# Nanobody variants against phycobilisome degradation protein NblA

The target was NblA from Oscillatoriales: MMILDAIYQFPNLTVTDIFSHIYSVGRITQRDRQFIKVALLEQDLSDEEITLIDRLVYAVRRGWLQMID

The starting nanobody, numbered sequentially along its chain, was: QVQLVESGGGMVQPGGSLRLSCAASGFTFSLFSMSWVRRAPGKGPEWVSTILGDRRDTDYADSVKGRFTISRDNAKNTLYLQMNSLKPEDTALYYCAKEVLDIDDERYYWGQGTQVTVSS

Co-folded model of the target and the binder:
């Protein structure tokens, strides 16, 4: 298990929690991307949550986040 | 269906100004960042500027900083690019762009573009 994925040991994680974590560490893992993809497909996301995901996608495209597989 | 329609291009002399517009539909415009991308003759796409949804966070390519201003009117679903102090190297087809909302999908939705030509 990657140490960056230790956050997933906590229950009831939200998109806001994952956004804050990714932004603070500057790295986005495969588990993070999977969480967001599932959230987009299966959750009734608020406008704020959608905007946070949009910001993450933008940050990845700008190369501000290191993609970790 | 995402639709983006650019307008406002034209021919202008060096030092001149133009304002580009992009009419957006098919999505909740205010939630998403929007970008301008340009393609000069014989070159690949070059990112110009991005503005985030309800936030006033903006970002610019170094080549246009201080000369171009991106803005949006969320009530009108319209993105703008104010271009000042234009140079011949700004000549390009300018596209309004919206990212696909998928971290693993690096594609954009694009309009047909609007031509900007800066020449004496």
């Amino acid at each position: 298990m990657m140490i960056l994925d230790a956050i997933y040991q906590f229950p009831n994680l939200t998109v806001t929690d994952i956004f804050s974590h990714i932004y603070s560490v500057g790295r986005i893992t495969q588990r993070d991307r999977q969480f967001i993809k599932v959230a987009l497909l299966e959750q009734d996301l608020s406008d704020e949550e959608i905007t946070l995901i949009d910001r993450l996608v933008y940050a990845v495209r700008r190369g501000w986040l290191q993609m970790i597989d | 269906q995402v639709q983006l329609v650019e307008s406002g291009g034209g021919m202008v002399q060096p030092g001149g100004s133009l304002r580009l517009s992009c009419a957006a539909s098919g999505f909740t415009f205010s939630l998403f960042s929007m970008s301008w991308v340009r393609r000069a003759p014989g070159k690949g796409p070059e990112w110009v500027s991005t503005i985030l949804g309800d936030r006033r966070d903006t970002d610019y390519a170094d080549s246009v900083k201080g000369r171009f201003t991106i803005s949006r009117d969320n009530a009108k679903n319209t993105l703008y690019l104010q271009m000042n102090s234009l140079k011949p190297e700004d000549t390009a087809l300018y596209y309004c762009a919206k990212e696909v909302l998928d971290i693993d999908d690096e594609r954009y939705y694009w309009g047909q573009g609007t031509q900007v030509t800066v020449s004496s």

All structures and outcomes here were computed, not measured, and real binding may differ.

## 1. F32R and I103W

The F32R/I103W variant was dropped, with far worse predicted binding. Binder F32 had rested against target I50 and D54, and binder I103 in a largely hydrophobic patch including target I28, I36, V57 and V60. The variant could not be placed reliably, and either added charge or added bulk may have been responsible.

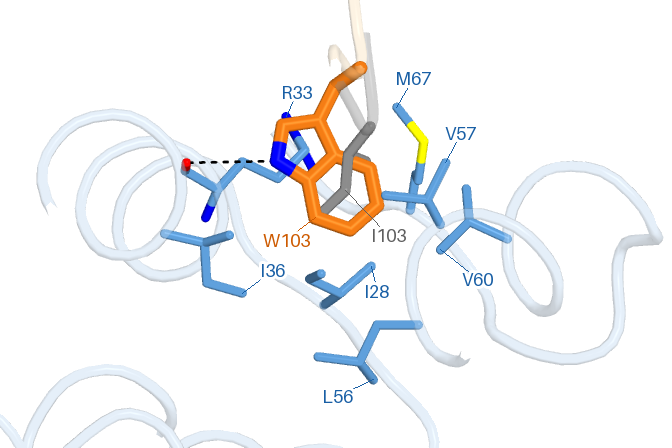
I103W near target I28, I36, V57 and V60, with the old side chain gray, the new one orange and target residues blue. Here and below, any dashes link polar atoms that lie close in one sampled model; the text goes by what most predictions agree on, which may be fewer bonds.

## 2. L52D

Introduced into CDR2, L52D was a predicted setback. The leucine had lain against target Y58, and no dependable binding arrangement emerged without it. A short, charged aspartate probably made a poor partner for that aromatic ring.

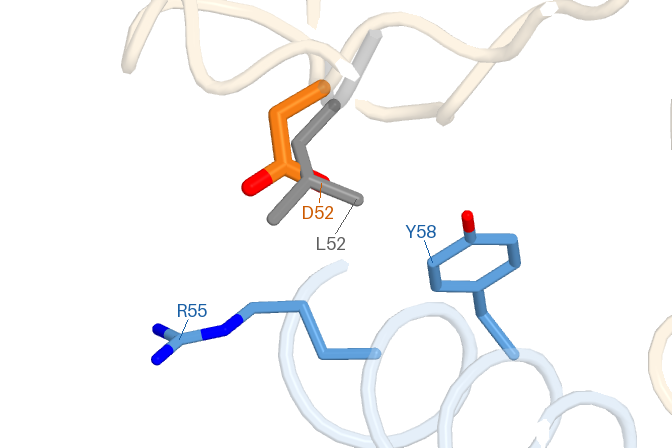
L52D beside target R55 and Y58.

## 3. S33K and L52Y

For S33K with L52Y, the modelled interface bound far worse. In CDR1, S33 had made side-chain and backbone hydrogen bonds to target D54. Either larger replacement could have crowded the target helix, but the new geometry was too uncertain to tell.

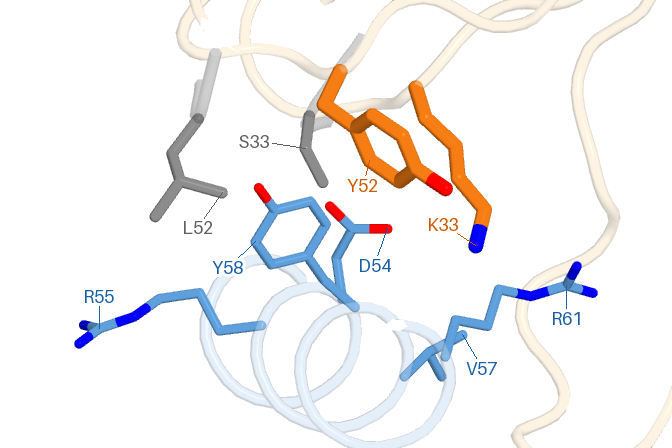
S33K and L52Y near target D54, R55 and Y58.

## 4. L31Q and I103F

By prediction, L31Q with I103F likely diminished binding. In CDR1, Q31 gained a hydrogen bond to target D47 but lost the backbone bond to target T51. In CDR3, F103 occupied much the same patch as isoleucine, while neighbouring D104 lost its salt bridge to target R33. This step alone could not apportion the cost.

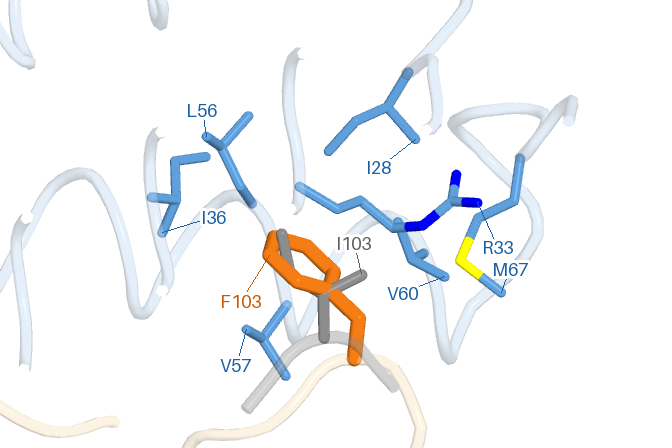
I103F among target I28, R33, I36 and V60.

## 5. D59F and Y108N

D59F with Y108N gave a large loss of predicted affinity. In CDR2, D59 had formed a hydrogen bond to target Y58 and a salt bridge to target R62, neither available to a phenylalanine side chain. Binder Y108 had only grazed target R61, making D59F the likelier cause, although the mutations were not separated and the new placement was unreliable.

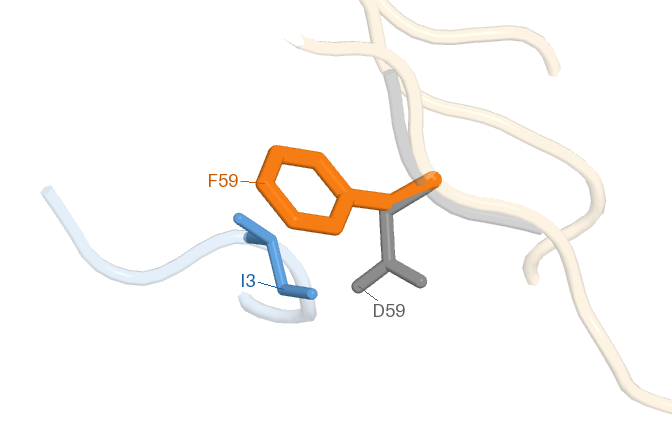
D59F near target I3, with the old binder laid onto the new pose.

## 6. F32Y and R55G

The F32Y/R55G variant brought no predicted gain or loss. Binder Y32 kept the contacts with target I50 and D54, as suited a similar ring. Glycine removed the binder's positive charge near target R55 but made no stable contact of its own.

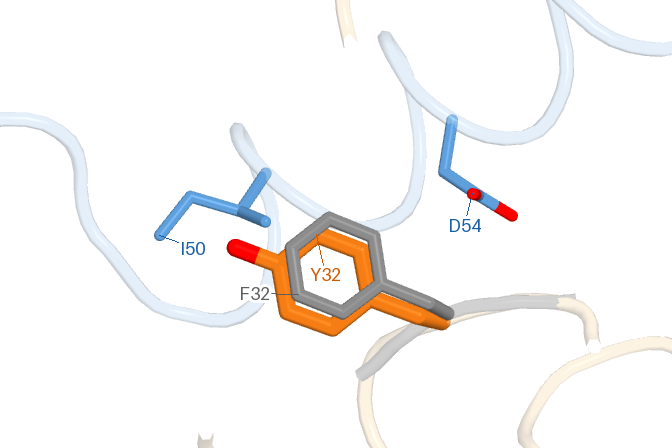
F32Y beside target I50 and D54.

## 7. I103Y

On its own, I103Y was a large setback for predicted binding. No trustworthy arrangement of the complex emerged. Tyrosine brought both a ring and a polar hydroxyl to a mostly nonpolar site, and either might have been the difficulty.

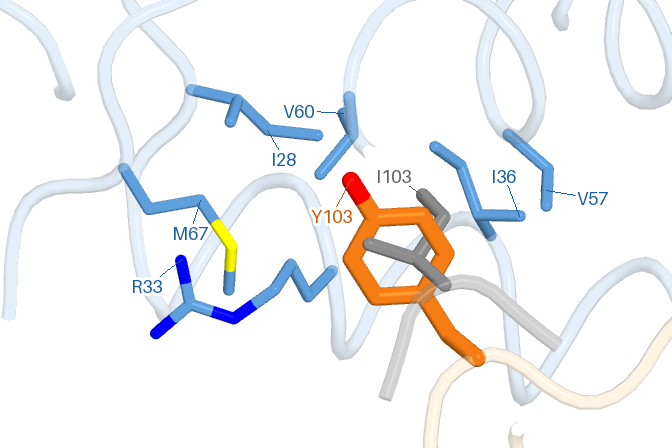
I103Y near target I28, I36, V57 and V60.

## 8. I103F

With I103F alone, the modelled interface bound about as well as before. The ring reached target L56, while contacts elsewhere, including binder D104's salt bridge to target R33, were lost. Since a ring was tolerated, the hydroxyl was probably tyrosine's problem. The comparison also implicated L31Q in step 4.

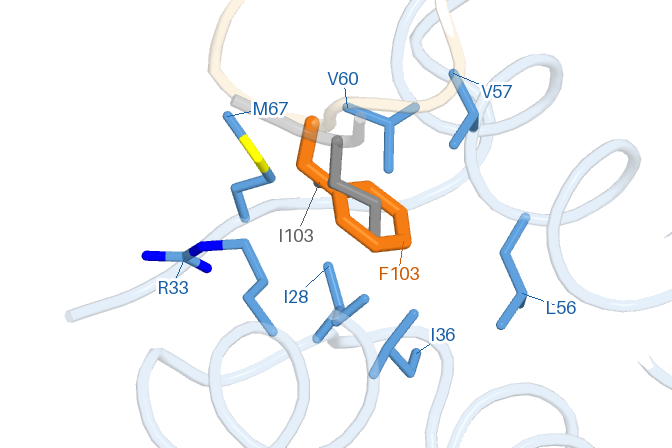
I103F near target R33, L56, V57 and V60.

## 9. R55G and E99P

By prediction, R55G with E99P likely enhanced binding, and this variant replaced the starting design as the template. In CDR3, E99 had touched target V57, Y58 and R61 and bonded to the Y58 backbone, but its negative charge sat near target D54. Proline kept only the R61 contact.

Both mutations removed like-charge pairings. Because R55G had brought no gain alongside F32Y, relief at position 99 was the more plausible explanation.

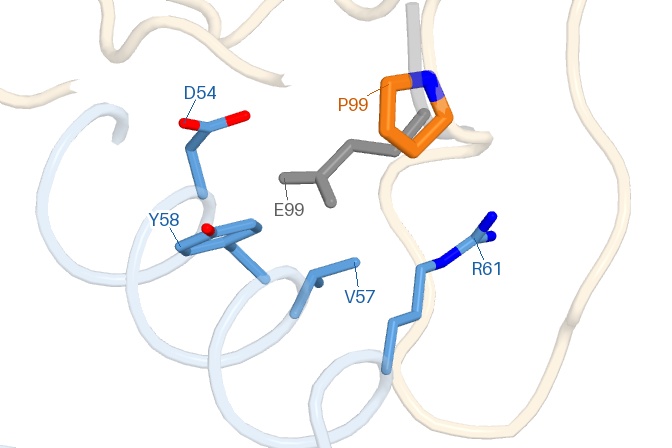
E99P beside target D54, V57, Y58 and R61.

## 10. S33T and I103M

S33T with I103M left predicted affinity about level with the template. Binder T33 preserved the bonds to target D54 and touched target Y58, while flexible M103 added target L56 and V57. Lost hydrogen bonds from binder L31 and D59 may have offset these additions.

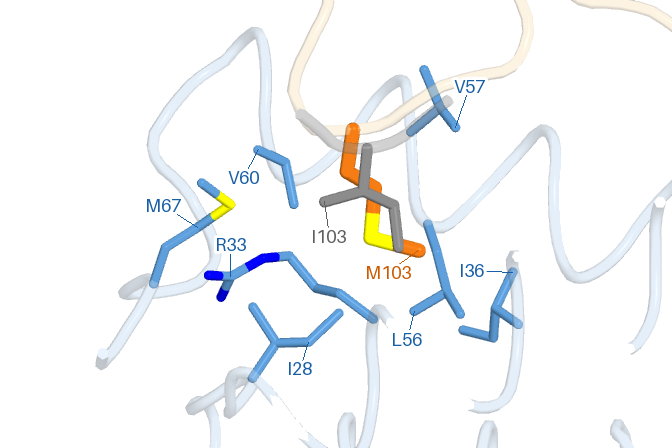
I103M among target I28, I36, L56 and V57.

## 11. V100M

The V100M variant offered neither gain nor loss in predicted binding. At this CDR3 position, valine and methionine alike only brushed target V57 and R61, suggesting that the side chain contributed little.

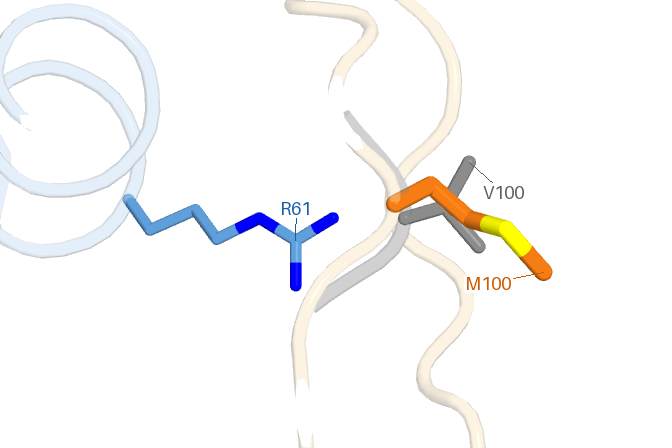
V100M near target R61.

## 12. F32K and L101Y

Introduced together, F32K and L101Y were a severe predicted setback. In CDR3, L101 had nestled against target L40, I53 and D54. Tyrosine may have been too large there, or lysine a poor substitute for binder F32's ring. Without a reliable structure, the cause stayed open.

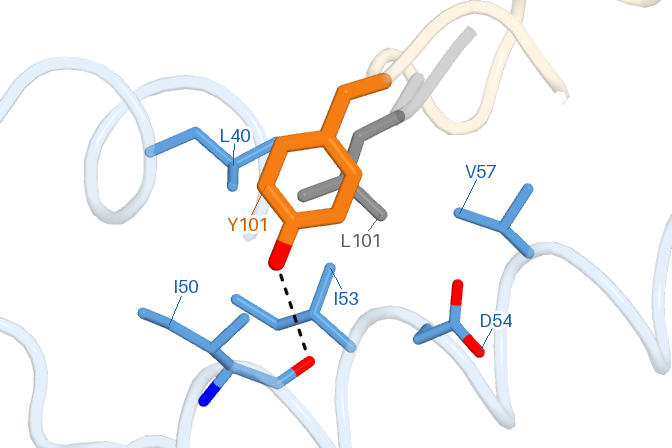
L101Y near target L40, I53 and D54.

## 13. F32Y and I103L

For F32Y with I103L, the modelled interface bound much as before. Binder Y32 again preserved the ring's contacts, and L103 reached target L56 and V57 while leaving V60. Both mutations were conservative, which plausibly explained the tolerance.

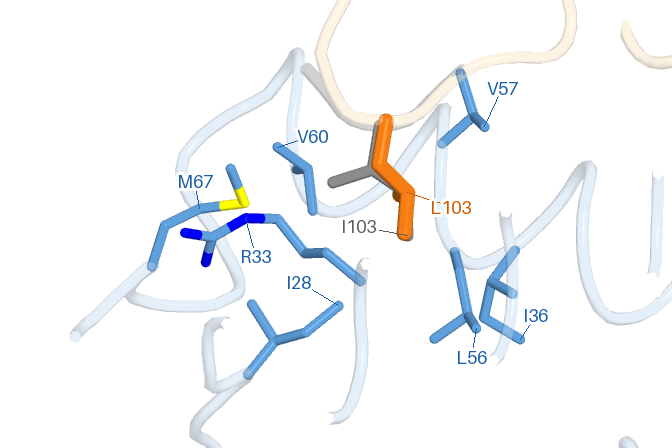
I103L among target I28, L56, V57 and V60.

## 14. L52M and E106D

The prediction was that L52M with E106D likely enhanced binding, and both entered the template. Binder M52 kept target Y58 and also reached target R55, which formed a salt bridge with binder D57. Contacts along CDR3 shifted too, with L101 gaining target V57 and P99 losing target R61.

Binder position 106 hardly met the target before or after. Methionine's longer reach was thus the likelier cause, though it was never tested alone.

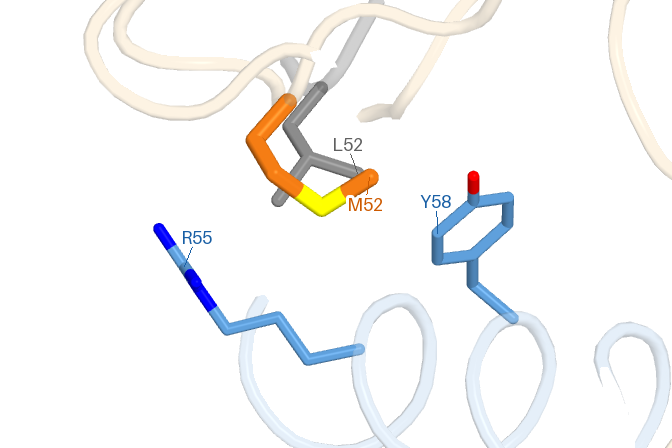
L52M beside target R55 and Y58.

## 15. F32H and L101V

F32H with L101V produced a large loss of predicted affinity. Binder H32 only skimmed target I50 and D54, and V101 scarcely reached target L40 and I53, where leucine had fitted closely. Binder L31 also lost its backbone bond to target T51. The smaller side chains apparently left this surface poorly covered.

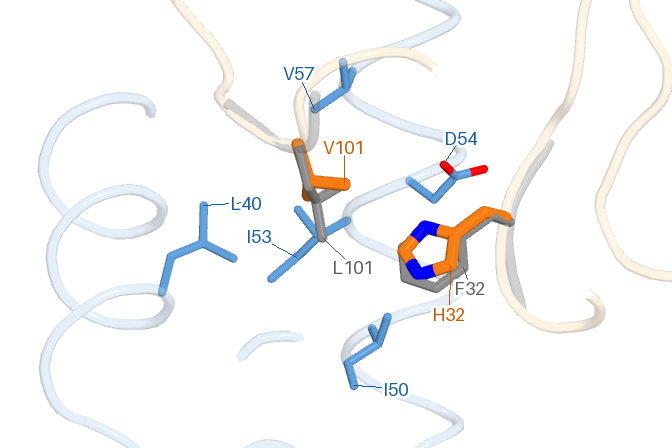
L101V and F32H near target L40, I50, I53 and D54.

## 16. L31H and I103S

The L31H/I103S variant was discarded, being predicted to bind far worse. Binder L31 had touched target D47 and I50, but the new contacts could not be established. Small, polar serine probably could not cover isoleucine's hydrophobic patch, though histidine may have contributed to the loss.

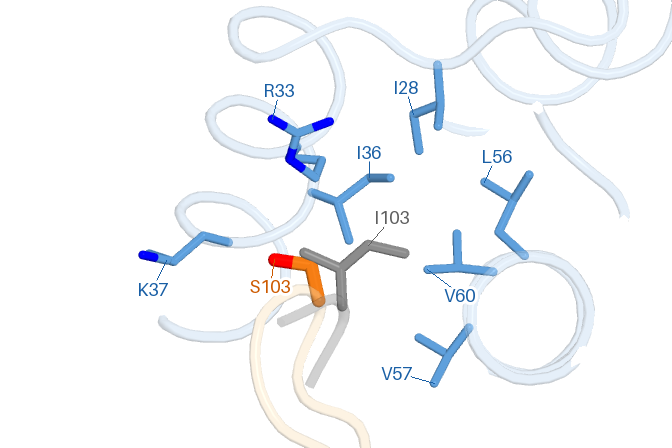
I103S near target I28, L56, V57 and V60.

## 17. I103Y

In the updated template, I103Y was again a large predicted setback. This time tyrosine could be placed, against target I28, R33, I36, V57 and V60, but binder D104 lost its salt bridge to target R33 and its packing against target K37. Phenylalanine had lost that bridge without penalty, so the hydroxyl remained the likelier liability.

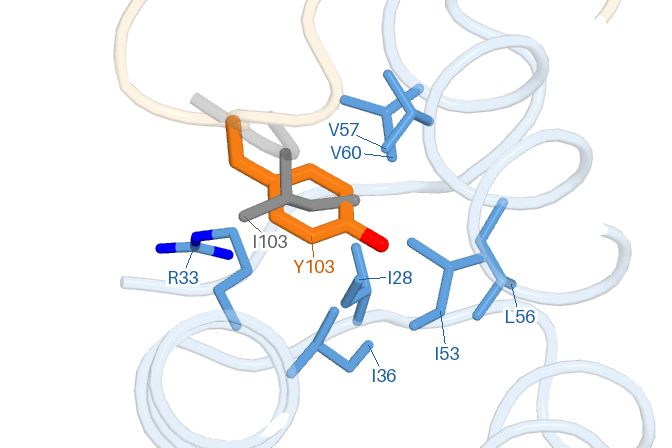
I103Y among target I28, R33, I36 and V60.

## 18. P99M

With P99M, the modelled interface bound better, and the mutation was kept. Proline had by now only grazed target D54 and R61, whereas methionine lay against both, plus target V57 and Y58. It apparently restored the original glutamate's reach without its repelling charge.

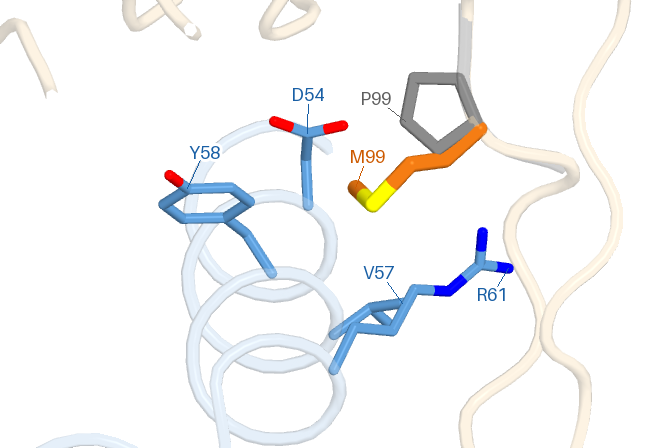
P99M beside target D54, V57, Y58 and R61.

## What the predictions favored

The best design carried L52M, R55G, E99M and E106D. Its predicted binding was far better than the start's, and its interface was modelled with confidence.

Its sequence was: QVQLVESGGGMVQPGGSLRLSCAASGFTFSLFSMSWVRRAPGKGPEWVSTIMGDGRDTDYADSVKGRFTISRDNAKNTLYLQMNSLKPEDTALYYCAKMVLDIDDDRYYWGQGTQVTVSS

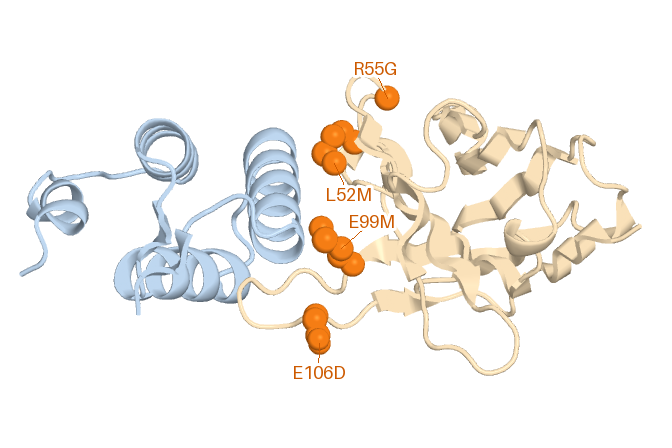
The final complex, with the target pale blue, the binder pale orange and side chains that differ from the start as orange spheres.

In CDR3, the predictions favored a long, uncharged side chain at 99, leucine at 101 and a hydrophobic residue at 103. Isoleucine served there, phenylalanine matched it, and leucine and methionine were tolerated in paired mutations. Elsewhere on the binder, they favored leucine at 31, phenylalanine or tyrosine at 32, and a nonpolar chain such as methionine at 52.

Polar contacts surrounded this core. Serine or threonine at binder 33 bonded to target D54. Binder D57 paired with target R55, D59 with target R62, and D104 with target R33 and K37, while the CDR3 backbone held target R61.

The clearest things to avoid were aspartate at binder 52 and tyrosine at 103. Paired mutations also cautioned, less directly, against negative charge at 99, positive charge at 32 or 33, polar residues at 31, resizing L101, tryptophan or serine at 103, and removing the acid at 59.